Designing a minibinder against a DUF2188 domain-containing protein

Our target is a DUF2188 domain-containing protein from Halieaceae: MTDVYVVRNQLGHYWGKGKAWADGSDPRSVARFRHEDEAVNTLFELSSRDIELRGEVLAVTLSERGEPQVTPSDHPLPQEPEEDDEDAAAASGEDALSS

We start from this minibinder: SNYARNFYEAVEEAGRLFGEIREELERLRREFESAGSLRERIKAATEGATLLIERTGDYSLRDNLNKIMRKLERAPDSIYLLPLLMKYIVRRAQ

In silico complex, binder last:
């Protein structure tokens, strides 16, 4: 069984399947990569978009249920912003509004 | 800091694997160690990653290097990404 790869930031949070950081308390929410270069690419992309990101790629083993065995962070997650469509309409019409 | 240790480890491992570039790797190590600025360290580490991509022929990693270089234009303290790439290149060559 080969390891899988995850991306962890300076707060001990893991890049999540939902395109957001997760604290690792639920390993199902952590994005895992079969290939190290996929995780490395993700770290570089995240780093290019977040000037404060200090990240790393970790090899972790899968549990019996196939979930990455990660150490939950003591650092709390920020309250997640609302994901409704209201802010996506702020710049009407000129580009692909995120929504 | 940990990035300097990672750089020195990558150079040492690469020198063991690729004896014909050992002297160039050692030159880059000395340039990195004696650098008077973070920007000079970035230059030495960038040359190190480039040399390893060229020596291994693993040109698919050029995109990774380019993304790191773009971040470093705005955030030079992200230099730690260069030794990480170097170690990754060396690991793939084994």
């Amino acid at each position: 069984m080969t390891d899988v790869y995850v991306v962890r930031n300076q707060l001990g949070h893991y890049w999540g399947k939902g395109k957001a950081w997760a604290d690792g308390s639920d390993p199902r929410s952590v994005a895992r990569f079969r290939h190290e270069d996929e995780a490395v690419n993700t770290l570089f992309e995240l780093s290019s978009r977040d000037i404060e990101l200090r990240g790393e790629v970790l090899a972790v083993t899968l549990s019996e249920r196939g979930e990455p065995q990660v150490t939950p962070s003591d650092h709390p997650l920020p309250q997640e912003p609302e994901e409704d469509d209201e802010d996506a309409a702020a710049a009407s019409g000129e580009d692909a509004l995120s929504s | 800091s940990n990035y300097a240790r990672n750089f020195y480890e990558a150079v040492e491992e690469a020198g063991r694997l690729f004896g014909e570039i050992r002297e160039e790797l050692e030159r880059l190590r000395r340039e990195f160690e004696s650098a008077g600025s973070l920007r000079e360290r970035i230059k030495a580490a960038t040359e190190g990653a480039t040399l390893l991509i060229e020596r291994t022929g693993d040109y698919s990693l050029r995109d990774n290097l380019n993304k790191i270089m773009r971040k470093l234009e705005r955030a030079p303290d992200s230099i730690y990404l260069l030794p990480l790439l170097m170690k990754y290149i060396v690991r793939r060559a084994q």

The structures and effects described here are a model's predictions, plausible but untested by experiment.

Our first candidate changes binder loop residues, A to G at position 75 and D to T at position 77. A75 rests against the target's I51, while D77 grazes its R54. The pair is predicted to weaken binding greatly, and no reliable bound arrangement emerges. Glycine may loosen the loop, but either substitution could be responsible.

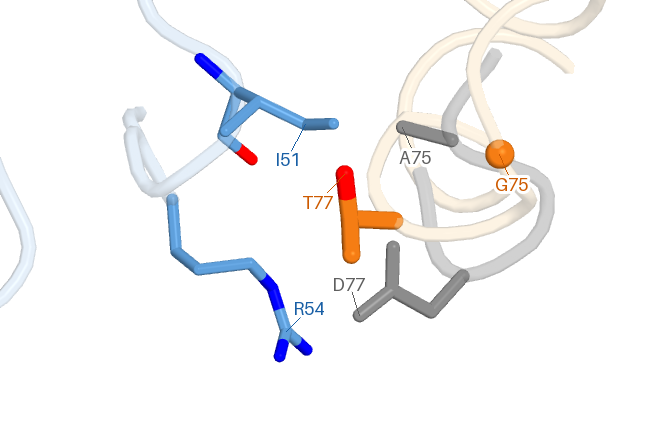
A to G at position 75 and D to T at position 77, overlaid on the earlier pose near target I51 and R54, with old side chains gray, new ones orange and target residues blue. In every panel, a dashed line is a polar contact in that particular model; only those that persist from model to model count as bonds in the text.

Next come L to R at position 81 and R to Y at position 92. L81 nestles against the target's L43 and F44, and R92 just brushes its D37. This candidate scores far below the starting design and cannot be placed confidently. A charge on that hydrophobic patch is a plausible cause, though not an isolated one.

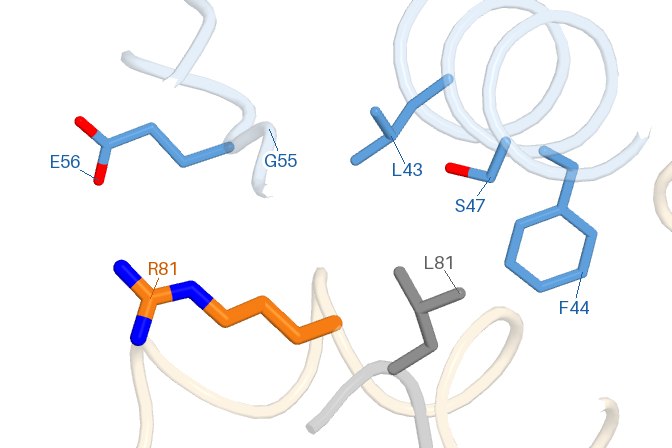
L to R at position 81, with target L43, F44 and S47.

Now consider L to V at position 84 and R to K at position 91, in the binder's fifth helix. L84 has no steady target contact, and R91 forms a salt bridge with target E36. Together they are predicted to strengthen binding, giving us a new working design. V84 reaches target F44, K91 keeps the bridge while lying against E36, and binder R74 meets target I51. The added packing may explain the gain.

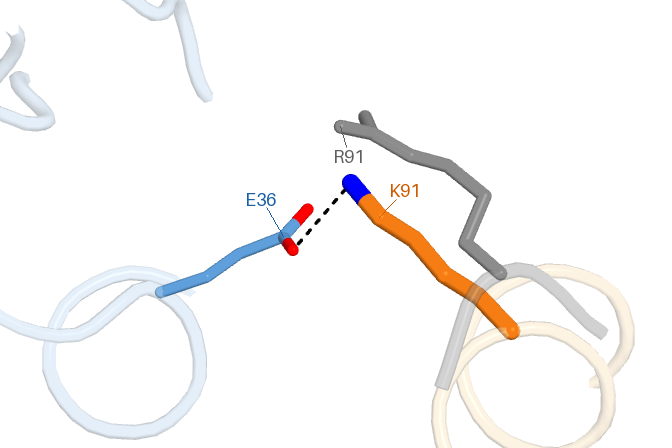
R to K at position 91, with target E36.

What about reversing just one, K to R at position 91, where lysine both touches and pairs with target E36? The candidate scores about level with the working design, so lysine stays. Arginine retains the salt bridge, suggesting that either positive residue serves and that valine supplied the preceding gain.

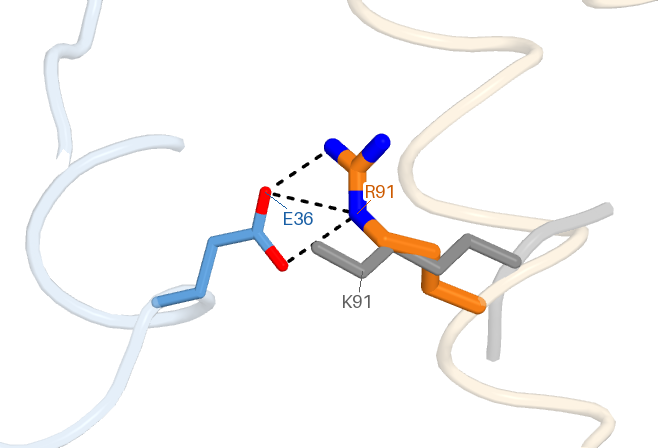
K to R at position 91, with target E36.

We then combine N to Q at position 64 with K to R at position 91. N64, in the fourth helix, hydrogen-bonds to target N41 and touches target F44, while K91 pairs with target E36. This scores above the working design, and both substitutions carry forward. Q64 keeps the F44 contact without the hydrogen bond, R91 keeps the bridge, and binder Y80 gains a bond to target L53's backbone, though binder K67 leaves target S48. Since arginine alone made little difference, glutamine probably deserves the credit, perhaps because its extra length lets the helix settle differently.

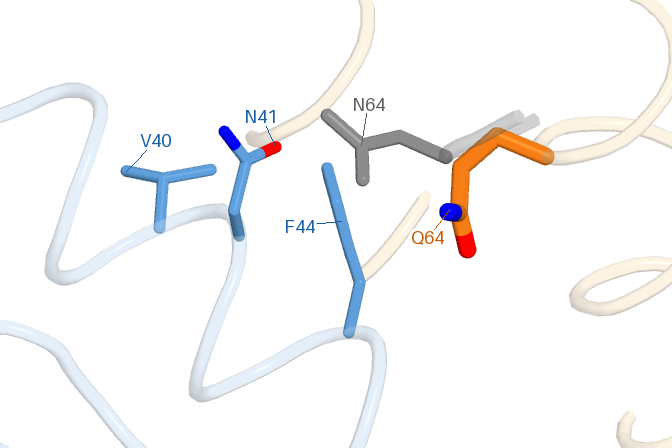
N to Q at position 64, with target V40, N41 and F44.

Take K to R at position 71 with D to L at position 77. K71 touches target S47 and I51 and hydrogen-bonds to the target backbone at S47, D50 and L53. D77 by now forms a salt bridge with target R54. Binding is predicted to weaken sharply. R71 trades the bond to L53 for one to I51, and L77 loses hold of the target. Either change could outweigh the packing gained elsewhere.

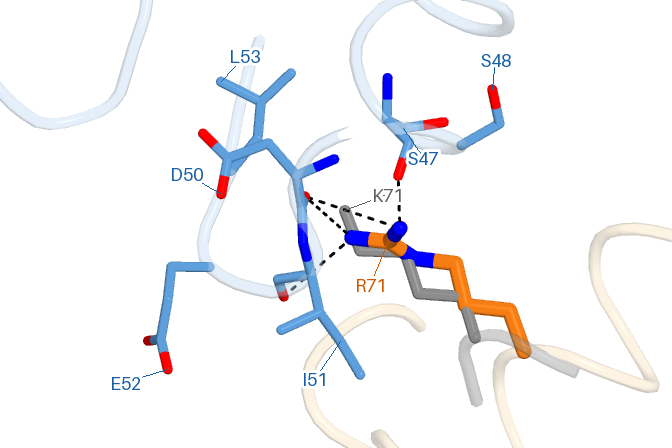
K to R at position 71, with target S47, D50, I51 and L53.

The next substitution is V to L at position 84, where valine touches target F44. It is predicted to strengthen binding and enters the working design. Leucine now reaches F44, as does binder Y88. Binder K67 and L81 pick up target S48 and S47, respectively, although Y80 loses its bond to target L53. Valine looked preferable earlier, so the better fit may depend on the surroundings, which now include Q64.

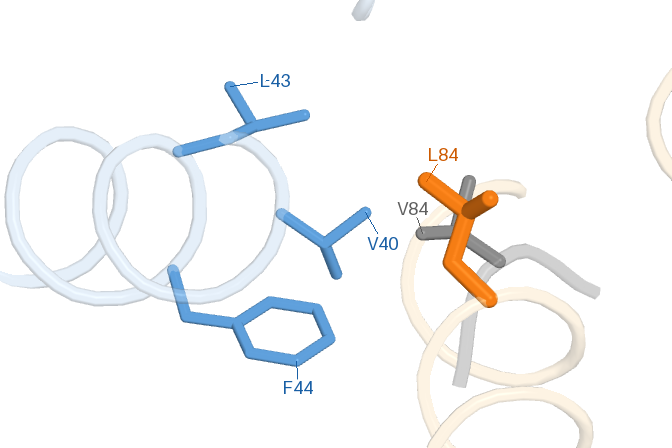
V to L at position 84, with target V40, L43 and F44.

Now we have A to S at position 75 and L to M at position 85, residues that touch target I51 and F44, respectively. The candidate scores far below the working design. Both contacts survive, leaving the drop unexplained, though serine's polarity or methionine's flexibility might suit these nonpolar partners less well.

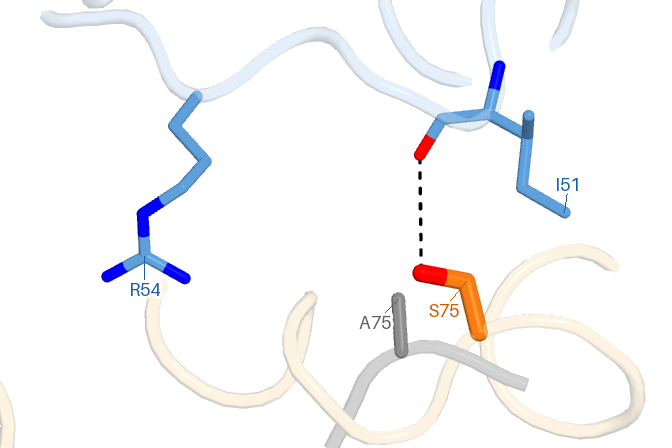
A to S at position 75, with target I51 and R54.

Another candidate pairs D to A at position 77 with L to I at position 85. D77 bridges to target R54, and L85 leans on target F44. The prediction is much weaker binding. I85 still meets F44, but A77 has no lasting contact, and binder L81 leaves target S47. Losing the salt bridge may matter, although isoleucine's branching could also contribute.

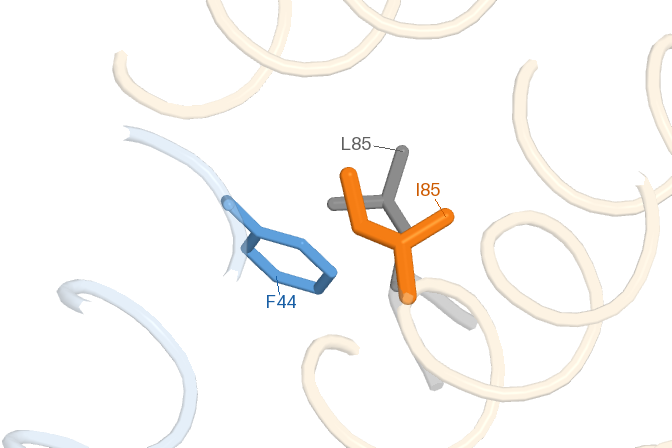
L to I at position 85, with target F44.

Consider K to L at position 67, where lysine lies against target S48. This alone is predicted to weaken binding greatly. Leucine still touches S48, so the contacts offer no clear explanation. Perhaps the positive charge matters near target E45, lysine's salt-bridge partner in the starting design.

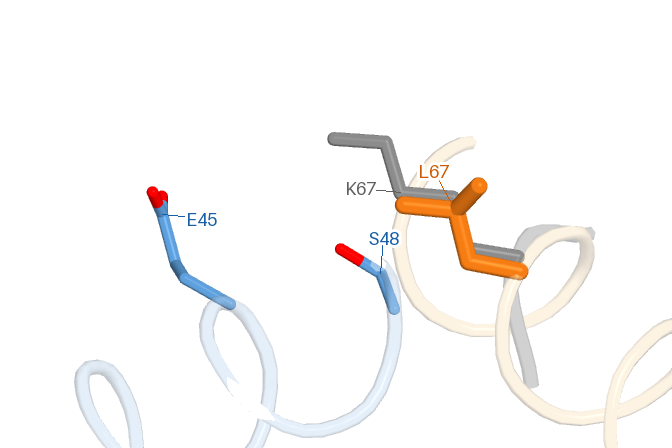
K to L at position 67, with target E45 and S48.

Next are L to F at position 81 and Y to F at position 88. L81 sits against target L43, F44 and S47, and Y88 against target D37, V40 and F44. The pair scores far below the working design, with no dependable placement. A ring at 81 may crowd the patch, or the hydroxyl at 88 may be missed.

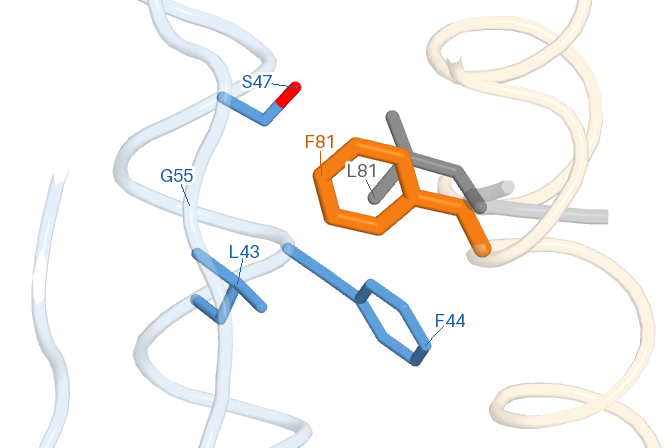
L to F at position 81, with target L43, F44 and S47.

We revisit K to R at position 71, now with D to S at position 77. K71 touches target S47 and I51 and bonds to the backbone of target D50 and L53, while D77 pairs with target R54. Predicted binding weakens steeply. R71 adds backbone bonds to S47 and I51 but stops packing against S47, and S77 makes no steady contact. The extra hydrogen bonds may not repay the lost salt bridge or arginine's bulk.

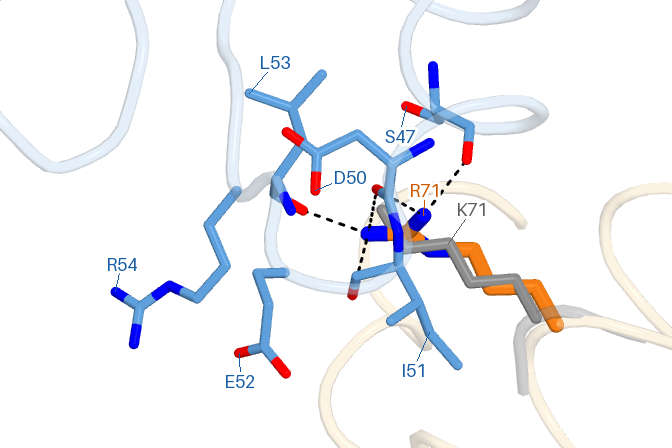
K to R at position 71, with target S47, D50, I51 and L53.

Then come L to R at position 38 and Q to I at position 64. L38, in the third helix, has no stable target contact, and Q64 touches target F44. This candidate scores below the working design. R38 stays unengaged and I64 keeps F44, but binder D77 loses its bridge to target R54 and binder L81 leaves target S47. Either substitution might shift how the binder sits.

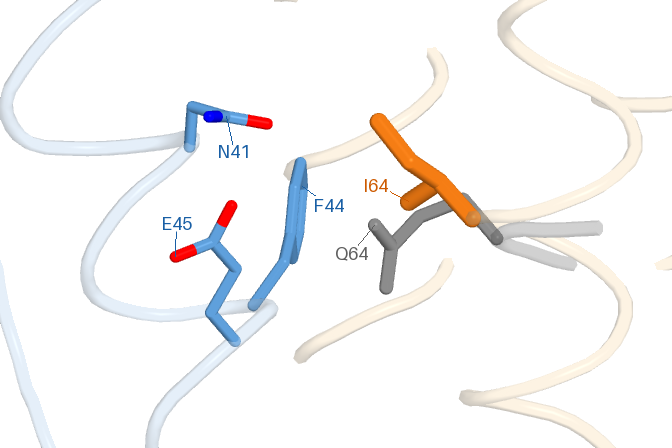
Q to I at position 64, with target N41, F44 and E45.

What happens with L to V at position 81, where leucine spans target L43, F44 and S47? Binding is predicted to weaken drastically, and the complex becomes uncertain. Valine is also hydrophobic, so this site probably depends on leucine's particular reach and shape.

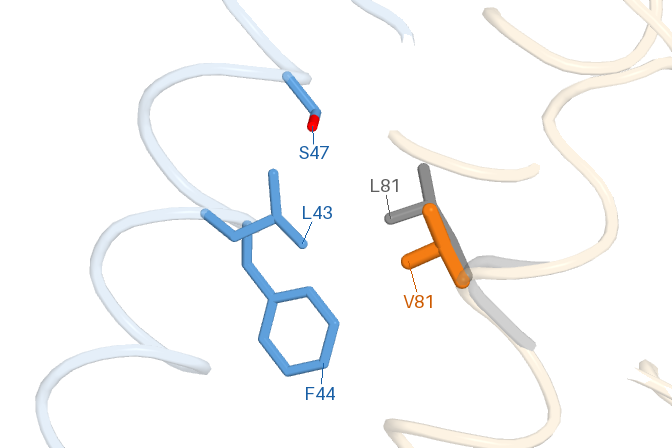
L to V at position 81, overlaid on the earlier pose, with target L43, F44 and S47.

Turn to S to R at position 78, a loop residue that only skims target L53 and R54. The candidate scores far below the working design and has no convincing bound pose. A long, positive side chain may crowd this spot or repel R54.

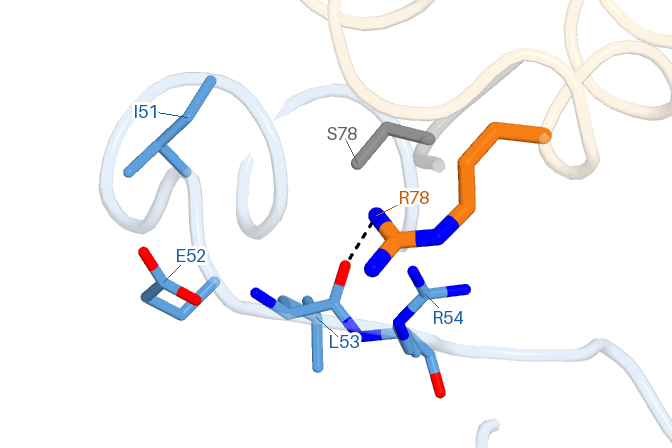
S to R at position 78, with target I51, E52, L53 and R54.

Now take L to R at position 84 with R to K at position 91. L84 contacts target F44, and R91 pairs with target E36. The combination is predicted to weaken binding. Yet K91 keeps its bridge, and R84 touches F44, pairs with E36 and bonds to target V57's backbone. Since the exchange at 91 mattered little earlier, the cost of partly burying a charge at 84 is the likelier explanation.

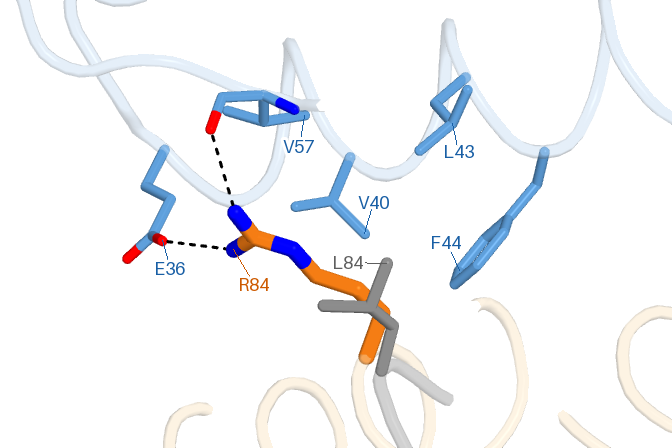
L to R at position 84, with target E36, F44 and V57.

The best design overall is therefore the seventh candidate: SNYARNFYEAVEEAGRLFGEIREELERLRREFESAGSLRERIKAATEGATLLIERTGDYSLRDQLNKIMRKLERAPDSIYLLPLLMKYIVRRAQ

It scores far above the start, with a confidently modelled interface. Because positions 84 and 91 both revert, its only net substitution is N to Q at position 64.

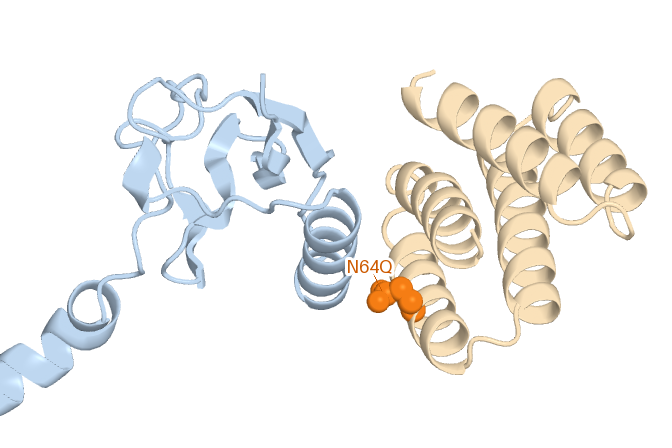
The final complex, with the target pale blue, the binder pale orange and the side chain changed by N to Q at position 64 as orange spheres.

So what does this target want? The predictions favor close packing around its F44, supplied by binder Q64, I68, L81, L84, L85 and Y88. They prefer glutamine to asparagine at 64, leucine at 81 and, with Q64 present, leucine at 84. Around that center, they favor lysine at 67 and either lysine or arginine at 91, facing target E36. The best design also keeps K71 and Y80 bonding to the backbone of the target's loop, A75 against target I51 and an acidic D77 against target R54, although none of these is tested alone. The changes to avoid, by these predictions, are resizing binder L81, putting charge into the hydrophobic center, and placing a bulky positive residue at 78.